# Minibinder mutations against a FabA-like domain protein

The target was a FabA-like domain protein from Pasteurellaceae.

Target sequence: MYNLASHQASEYLLHNAPMLLVDEILQVSDTHIEVKIEIDEKHQLFFNQAQQVPVWVSIELMAQAVGTWAGVQSKIKDNSQAQIGFLLGARQCKHFVSHYQMHEILRVYAHLLIQDQRMASFDVKIINSQNQVTAEGRLTTYQPDQNELGQLLNKE

Starting binder: SKNSFGVEFVYLDDDDLEKIEKGKLTREEIIKLIMKRIEKTKKENKDKVKKMLEIQKKLDSDDYDDNYDSVLEALGLKHMIYYVEELKKKIKN

A model of the two together, with the target as the first chain:
């Protein structure tokens, strides 16, 4: 269990409104993270007409949990600056609900499966307040170093 | 905050993703794949908002279990539309 100065996920992500979708860190270690989400007005880019969040958005919610985990690792292990990571793909994704309701409380889990240099893969899932799994999948990420990031951003 | 992590959505095809997961590509090869996808996305999406809305409408139909490329594309377009301005601010210092 890490001793964090802040449990707000926003402190470990580059996202801002309206793309910041996760609220707080409930647990974090070197191999996993659990974050809390309350569905509310911050999710408005993703609302349908009934102000529900369709379950396909779960990948973004799970990706932001992985990003929070990575931000915590950067803080704890080398006190490094914010870094951009890339979601390269999502596999084995399953959805067990159609929508998330306004004010629904969700818990997002990400568990590190493989970490090889700058690449990592995670099992991810979202659990609702009734302890039902609503979505799951596997995410693969790449975190470039500074030279690689310069190549990607400079378009040369 | 200095220790924040950002996630860009760059969807690769399953063959390339599988090679990456199995450790069969070098970092230089992975970066080239990411660059190629970014360039393709920038060139193709003259009507990004229209394309995003079309994909999102299909995804909202509840019958998309085999269409994860569309989910990743819609999220990538939303990131390009809404996230890029914050990234530009952080690069400017």
């Amino acid at each position: 269990m890490y001793n964090l100065a802040s449990h707000q996920a926003s402190e470990y992500l580059l996202h801002n409104a309206p793309m910041l979708l996760v609220d707080e860190i409930l647990q974090v270690s070197d191999t996993h993270i659990e974050v809390k989400i309350e569905i509310d007005e911050k999710h408005q880019l993703f609302f349908n007409q009934a102000q529900q969040v369709p379950v396909w958005v779960s990948i973004e919610l799970m990706a932001q949990a992985v990003g929070t985990w990575a931000g915590v690792q950067s803080k704890i292990k080398d006190n490094s600056q914010a870094q951009i990571g890339f979601l390269l793909g999502a596999r084995q994704c399953k959805h067990f609900v159609s929508h998330y309701q306004m004010h629904e409380i969700l818990r997002v889990y990400a568990h590190l499966l493989i970490q090889d240099q700058r690449m990592a893969s995670f099992d991810v899932k979202i659990i609702n307040s009734q302890n039902q799994v609503t979505a799951e999948g596997r995410l693969t990420t790449y975190q470039p170093d500074q030279n690689e990031l310069g190549q990607l951003l400079n378009k040369e | 905050s200095k220790n924040s992590f950002g996630v860009e959505f760059v969807y690769l095809d399953d063959d390339d993703l599988e090679k990456i997961e199995k450790g069969k590509l070098t970092r230089e090869e992975i970066i080239k794949l990411i660059m190629k996808r970014i360039e393709k996305t920038k060139k193709e999406n003259k009507d990004k908002v229209k394309k995003m809305l079309e994909i999102q409408k299909k995804l909202d139909s509840d019958d998309y279990d085999d269409n994860y490329d569309s989910v990743l594309e819609a999220l990538g377009l939303k990131h390009m539309i809404y996230y890029v301005e914050e990234l530009k601010k952080k690069i400017k210092n």

All structures and outcomes here were computed, not measured experimentally.

## Val7→Met and Glu8→Phe

On the binder's strand, Val7 touched target His15 and Leu87, while Glu8 lay against target Phe86 and made backbone hydrogen bonds to Gly85 and Leu87.

The calculation favored this candidate, making it the current lead. Met7 contacted target Phe86 and Leu87. Phe8 kept the backbone pairing and added target Ile84 and Leu153, a greasy surface that probably suited a ring better than a carboxylate.

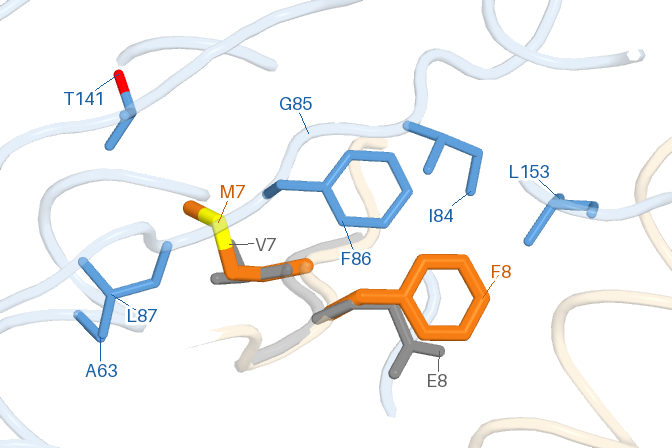
Val7→Met and Glu8→Phe near target Ile84, Phe86, Leu87 and Leu153, with old side chains gray, new ones orange and target residues blue. These views use one predicted model apiece and draw its polar contacts as dashes; the discussion ignores those that don't recur across predictions.

## Ser4→Gly, Lys42→Glu and Tyr82→Phe

Binder loop residue Ser4 touched target Leu13 and Leu14. In the binder's helices, Lys42 sat near target Lys155, and Tyr82 met target Pro18, Met19 and Leu45.

This was a better predicted binder, and all three mutations were kept. Gly4 retained only a backbone bond to target Gln83, Glu42 made no lasting contact, and Phe82 stayed on target Pro18 and Met19. Relief of the lysine–lysine repulsion may have contributed.

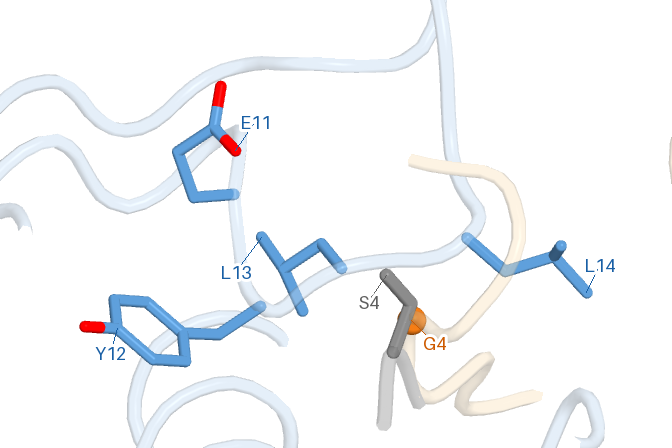
Ser4→Gly beside target Tyr12, Leu13 and Leu14.

## Glu21→Asp and Arg27→Met

Glu21, in the binder's first helix, formed a salt bridge with target Arg91 and a hydrogen bond with Thr140. Arg27, in the second, paired with target Asp145 and Glu148 and bonded to Tyr142.

By the model, this candidate was far less likely to bind. The shorter Asp21 still reached target Arg91 but lost Thr140. Met27 touched target Met119 and Tyr142, which apparently could not make up for the lost polar interactions.

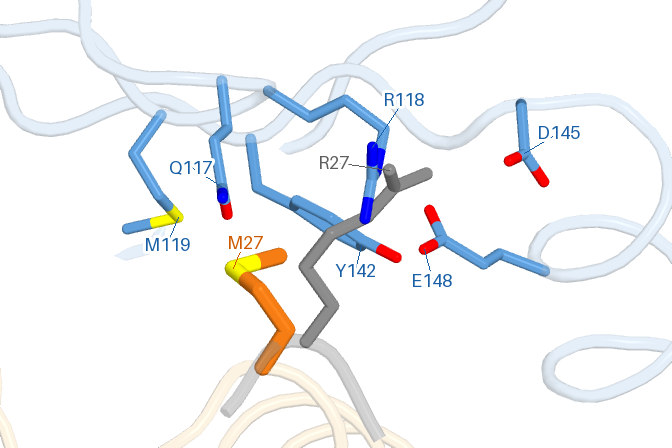
Arg27→Met near target Met119, Tyr142, Asp145 and Glu148.

## Met7→Tyr, Leu75→Ala and Lys90→Arg

Met7 lay against target Gly85, Phe86, Leu87 and Thr141. In the binder's last helix, Leu75 covered target Trp56, Ile59 and Glu60, and Lys90 touched target Leu14 and Ala82.

The set was disfavored by the calculation. Tyr7 left the target strand for Glu60, Ala63 and Gln64, Ala75 only grazed target Trp56, and Arg90 kept target Leu14. Lost packing at binder positions 7 and 75 was a plausible cause.

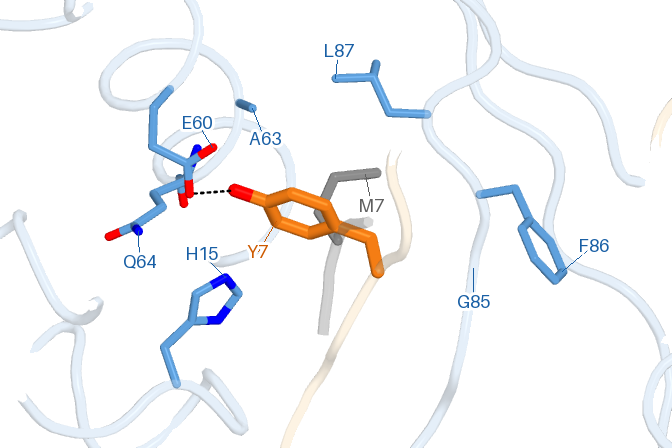
Met7→Tyr among target Glu60, Ala63, Gln64, Phe86 and Leu87.

## Leu12→Ile, Leu87→Glu and Lys92→Arg

Binder loop residue Leu12 held target Leu88 through both backbone and side chain. Near the binder's C-terminus, Leu87 touched target Ile84 and Leu153, and Lys92 brushed target Glu156.

A poorer predicted binder resulted. Ile12 preserved its contacts, but neither Glu87 nor Arg92 settled against the target. Putting a charge beside a hydrophobic patch at binder position 87 seemed the likeliest cost.

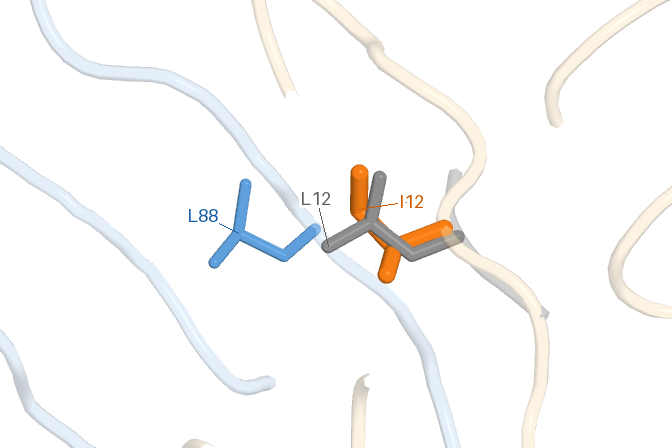
Leu12→Ile beside target Leu88.

## Leu17→Phe and Phe82→Leu

Leu17, in the binder's first helix, rested on target Leu88, Gly89, Arg91 and Thr140. Phe82 covered target Pro18 and Met19.

The model rated this pair less likely to bind. Both replacements kept their partners and Phe17 added target Ala90, so the contacts offered little explanation. Binder Glu21 did lose its hydrogen bond to target Thr140, perhaps through crowding by the ring.

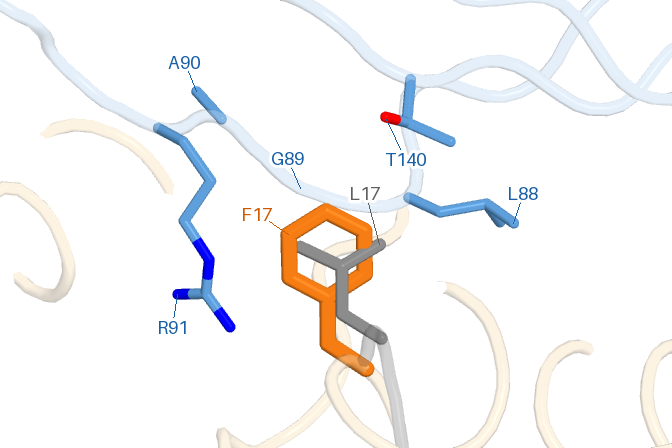
Leu17→Phe against target Leu88, Ala90, Arg91 and Thr140.

## Phe5→Tyr and Leu59→Val

Binder loop residue Phe5 occupied a pocket lined by target Gly67, Ala70, Gly71, Gln83, Ile84, Gly85 and Gln143, with backbone bonds to Tyr12 and Leu14. Leu59, in the binder's third helix, touched target Trp56.

The calculation disfavored the pair. Tyr5 added a hydrogen bond to target Gln143, Val59 still met target Trp56, and binder Tyr68 lost target His95. Burying a hydroxyl may have cost more than the new bond returned.

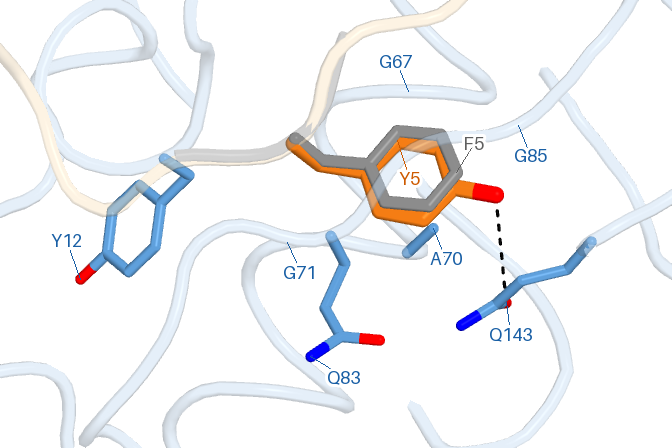
Phe5→Tyr near target Gly67, Ala70, Gly71 and Gln143.

## Phe5→Leu, Gly6→Phe and Lys88→Asn

Phe5 filled its pocket, neighboring Gly6 made backbone bonds to target Gln83 and Gly85, and Lys88, in the binder's last helix, touched target Glu156.

This candidate was a poorer predicted binder. Phe6 gained target Leu14 and Asn88 lost contact. Leu5 gave up target Gly71, Gly85 and the backbone bonds to Tyr12 and Leu14, suggesting that it anchored the loop less well.

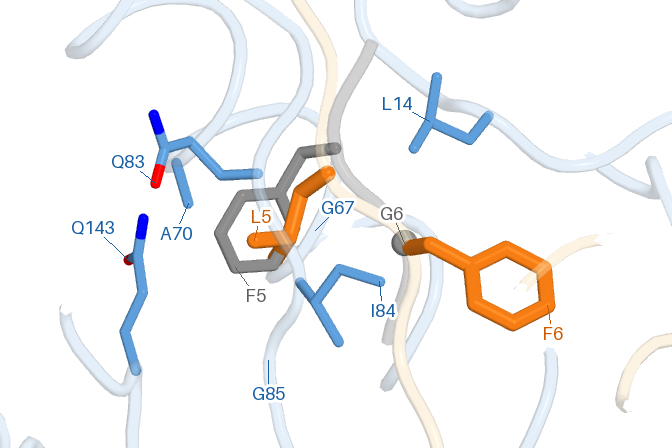
Phe5→Leu and Gly6→Phe near target Leu14, Gly67, Ala70 and Ile84.

## Glu18→Leu, Leu59→Asn and Leu87→Val

Glu18, in the binder's first helix, only skimmed target Arg91. Leu59 touched target Trp56, and binder Leu87 spanned target Ile84 and Leu153.

Binding became less likely, by the model. Leu18 stayed peripheral, Asn59 let go of target Trp56, and Val87 reached only target Ile84. Thinner hydrophobic coverage probably accounted for the decline.

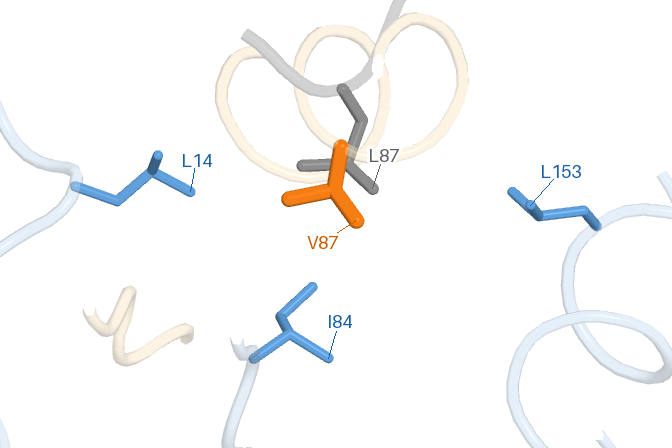
Leu87→Val near target Leu14, Ile84 and Leu153.

## Phe5→Tyr, Glu21→Lys and Phe82→Val

Phe5 sat by target Gly67 and Ala70, Glu21 paired with target Arg91 and Thr140, and Phe82 lay on target Pro18 and Met19.

The calculation strongly disfavored this combination. Tyr5 again bonded to target Gln143, and Val82 kept its partners. Lys21 lost the salt bridge and hydrogen bond and put a positive charge near target Arg91, making it the main suspect.

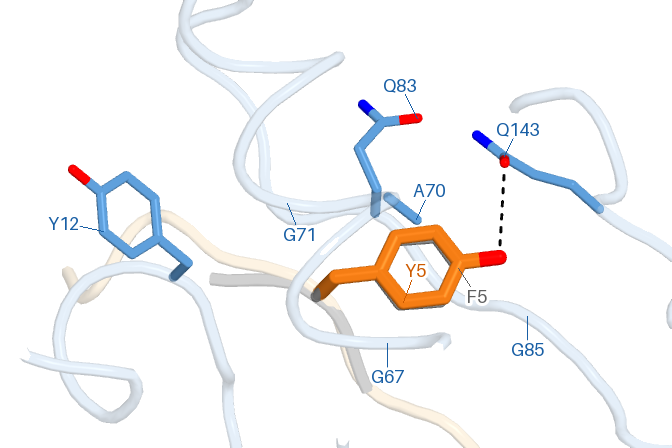
Phe5→Tyr beside target Gly67, Ala70, Gly85 and Gln143.

## Phe8→Pro, Tyr64→Phe and Val71→Glu

Phe8 paired with the backbone of target Gly85 and Leu87 and touched His15, Ile84 and Phe86. Binder loop residue Tyr64 and helical Val71 both met target Trp56.

The candidate was much less likely to bind, by the model. Phe64 and Glu71 lost contact, Pro8 merely brushed target Phe86, and backbone bonds from binder Gly4 and Phe5 disappeared. Proline has no amide hydrogen to donate, so it probably broke the strand pairing.

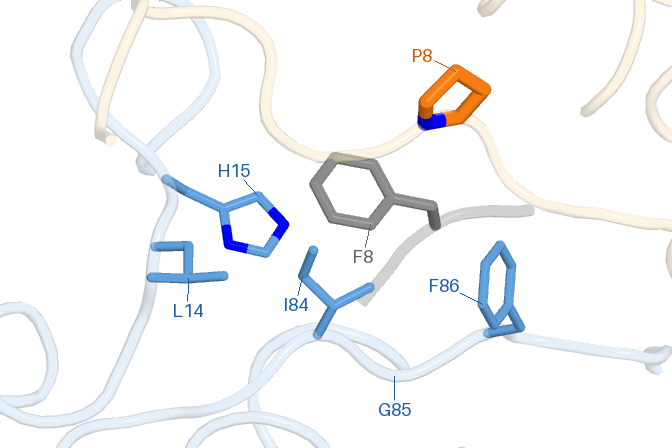
Phe8→Pro near target Ile84, Gly85 and Phe86.

## Phe5→Arg, Ile31→Val and Leu87→Ala

Phe5 held the pocket, Ile31 in the binder's second helix touched target Tyr142, Glu148 and Leu152, and binder Leu87 met target Ile84 and Leu153.

This was a far poorer predicted binder. Val31 kept its partners, but Ala87 had none, Arg5 left the pocket, and nearby backbone bonds were lost. The largely nonpolar pocket probably could not accommodate a charge.

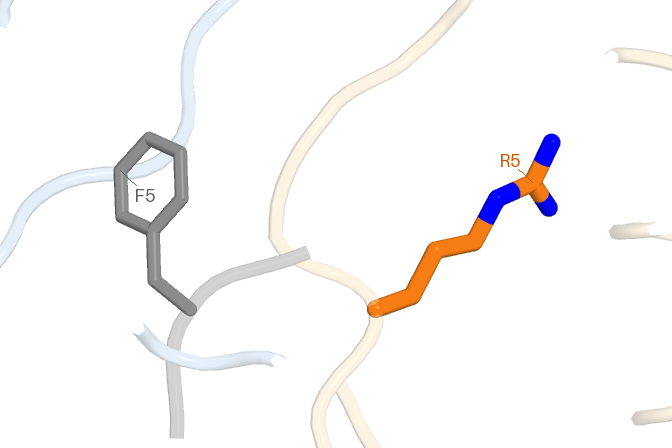
Phe5→Arg, with the old binder overlaid on the new pose and no target residue close enough to draw.

## Asp60→Asn and Asp66→Phe

Asp60, in the binder's third helix, lightly touched target Asn48, Pro54 and Trp56. Asp66, in the following loop, had no stable target partner.

The model judged this candidate more likely to bind, and it became the current lead. Asn60 hydrogen-bonded to target Trp56, and Phe66 lay against target Val55, Trp56 and His95. Neutral side chains seemingly suited this aromatic patch better than carboxylates.

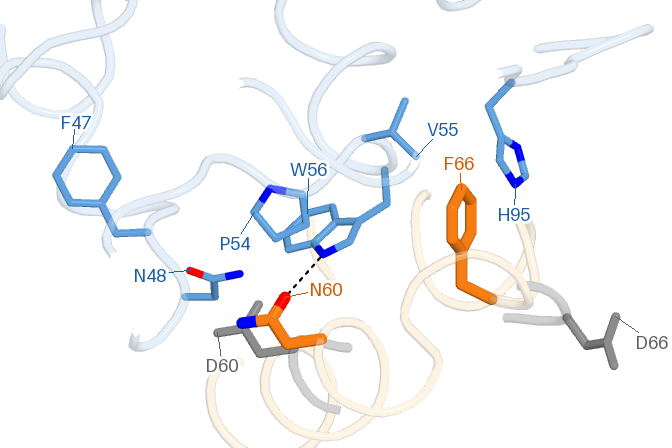
Asp60→Asn and Asp66→Phe around target Pro54, Val55, Trp56 and His95.

## Gly6→Leu, Glu18→Trp and Leu72→Met

Gly6 offered only backbone bonds to target Gln83 and Gly85, and Glu18 skimmed target Arg91. Leu72, in the binder's last helix, hardly reached target Ile59 and Ala90.

The calculation favored the set, and all three mutations were carried forward. Leu6 kept the backbone bonds and added target Leu14, Met72 settled against target Ile59 and Leu87, and Trp18 remained peripheral. The added hydrophobic packing was the likely benefit.

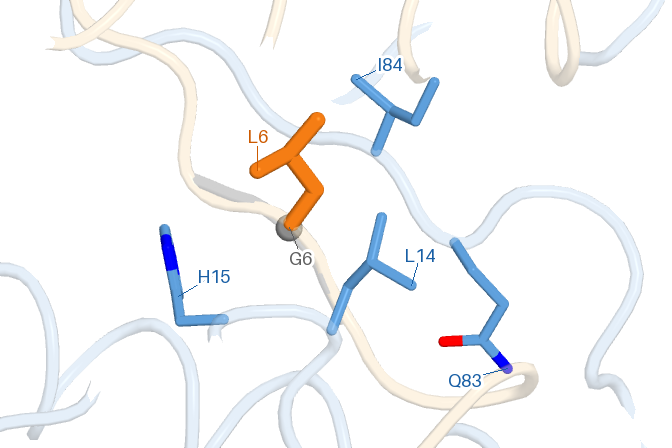
Gly6→Leu beside target Leu14, His15, Gln83 and Ile84.

## Tyr11→Lys, Lys78→Gln and Tyr83→Ser

Binder loop residue Tyr11 grazed target Leu87 and Leu88. In the last helix, Lys78 touched target Met19 and Phe46, while Tyr83 lay on target His15 and Met19 and hydrogen-bonded to His15 and the Asn16 backbone.

A much poorer predicted binder emerged. Lys11 and Gln78 behaved like their predecessors, whereas Ser83 lost the hydrogen bonds and most of the packing. Serine's hydroxyl presumably could not reach as far as tyrosine's.

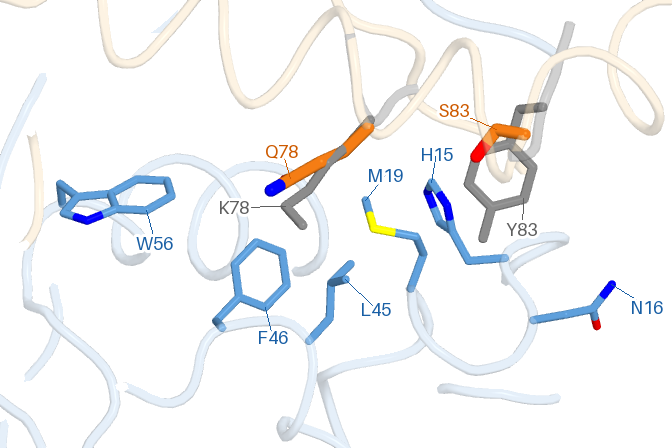
Lys78→Gln and Tyr83→Ser near target His15, Asn16, Met19 and Phe46.

## Phe5→Thr and Met72→Val

Phe5 reached across the pocket from target Gly67 to Gln143, and Met72 touched target Ile59 and Leu87.

The pair was heavily disfavored by the calculation. Thr5 kept its backbone bonds and bonded to target Gly71, but packed only against Gly67 and Ala70. Val72 lost contact. Both side chains were probably too short for their sites.

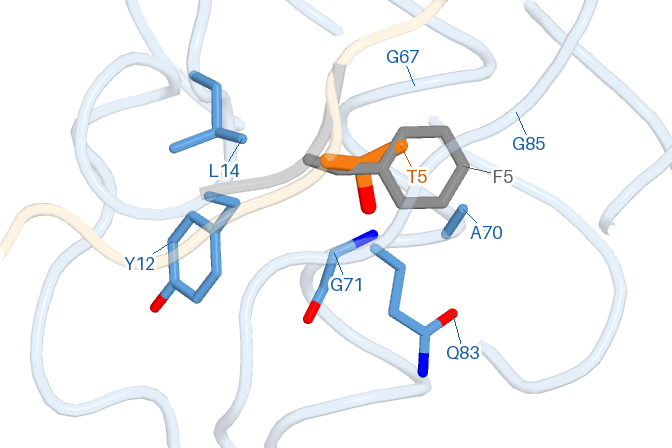
Phe5→Thr near target Gly67, Ala70 and Gly71.

## Phe5→Tyr, Phe9→Met and Asn60→His

Phe5 filled its pocket, binder strand residue Phe9 touched target Ile59, Glu60, Ala63 and Leu87, and Asn60 hydrogen-bonded to target Trp56.

By the model, this candidate was less likely to bind. Tyr5 bonded to target Gly85 and Gln143, His60 moved its hydrogen bond to the target's Phe46 backbone, and Met9 retained only target Leu87. The new polar contacts apparently did not offset the lost aromatic packing.

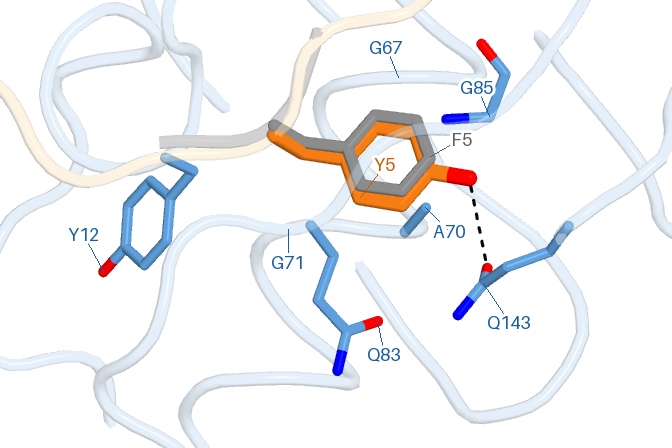
Phe5→Tyr among target Gly67, Ala70, Gly85 and Gln143.

## The final design and what the target wants

The best design carried Ser4→Gly, Gly6→Leu, Val7→Met, Glu8→Phe, Glu18→Trp, Lys42→Glu, Asp60→Asn, Asp66→Phe, Leu72→Met and Tyr82→Phe. It was a far better predicted binder than the start, with a confidently modelled interface.

Final binder: SKNGFLMFFVYLDDDDLWKIEKGKLTREEIIKLIMKRIEKTEKENKDKVKKMLEIQKKLNSDDYDFNYDSVMEALGLKHMIFYVEELKKKIKN

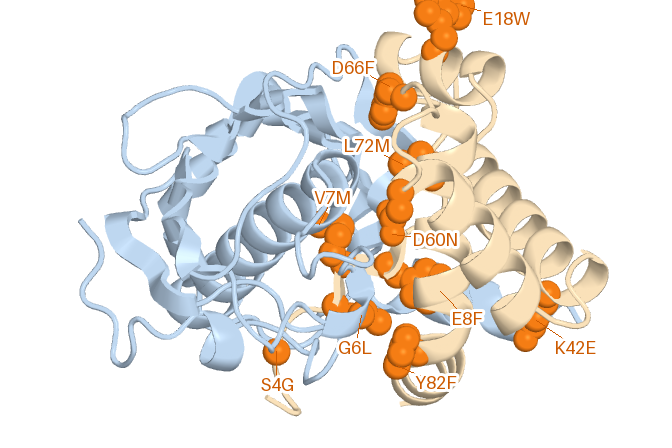
The whole final complex, with the target pale blue, the binder pale orange and side chains that differ from the start as orange spheres.

Mutations always came in groups, so individual preferences remained inferences. The predictions favored a binder strand paired with target Gln83 to Leu88, carrying hydrophobic Leu6, Met7, Phe8 and Phe9. Just before it, Phe5 suited the pocket at target Gly67 and Ala70, and every candidate replacing it fared worse.

Along the binder's helices, the calculations favored Glu21 facing target Arg91 and Thr140, Arg27 facing target Asp145 and Glu148, and Tyr83 reaching target His15 and Asn16. Around target Trp56, Ile59 and His95, they favored neutral Asn60 and sizable nonpolar residues at binder positions 59, 66, 72 and 75. Binder Phe82 and Leu87 covered further hydrophobic patches.

The predictions argued against proline in the strand, charges on greasy surfaces, disrupted salt bridges and shortening of well-packed side chains, even in exchange for an extra hydrogen bond.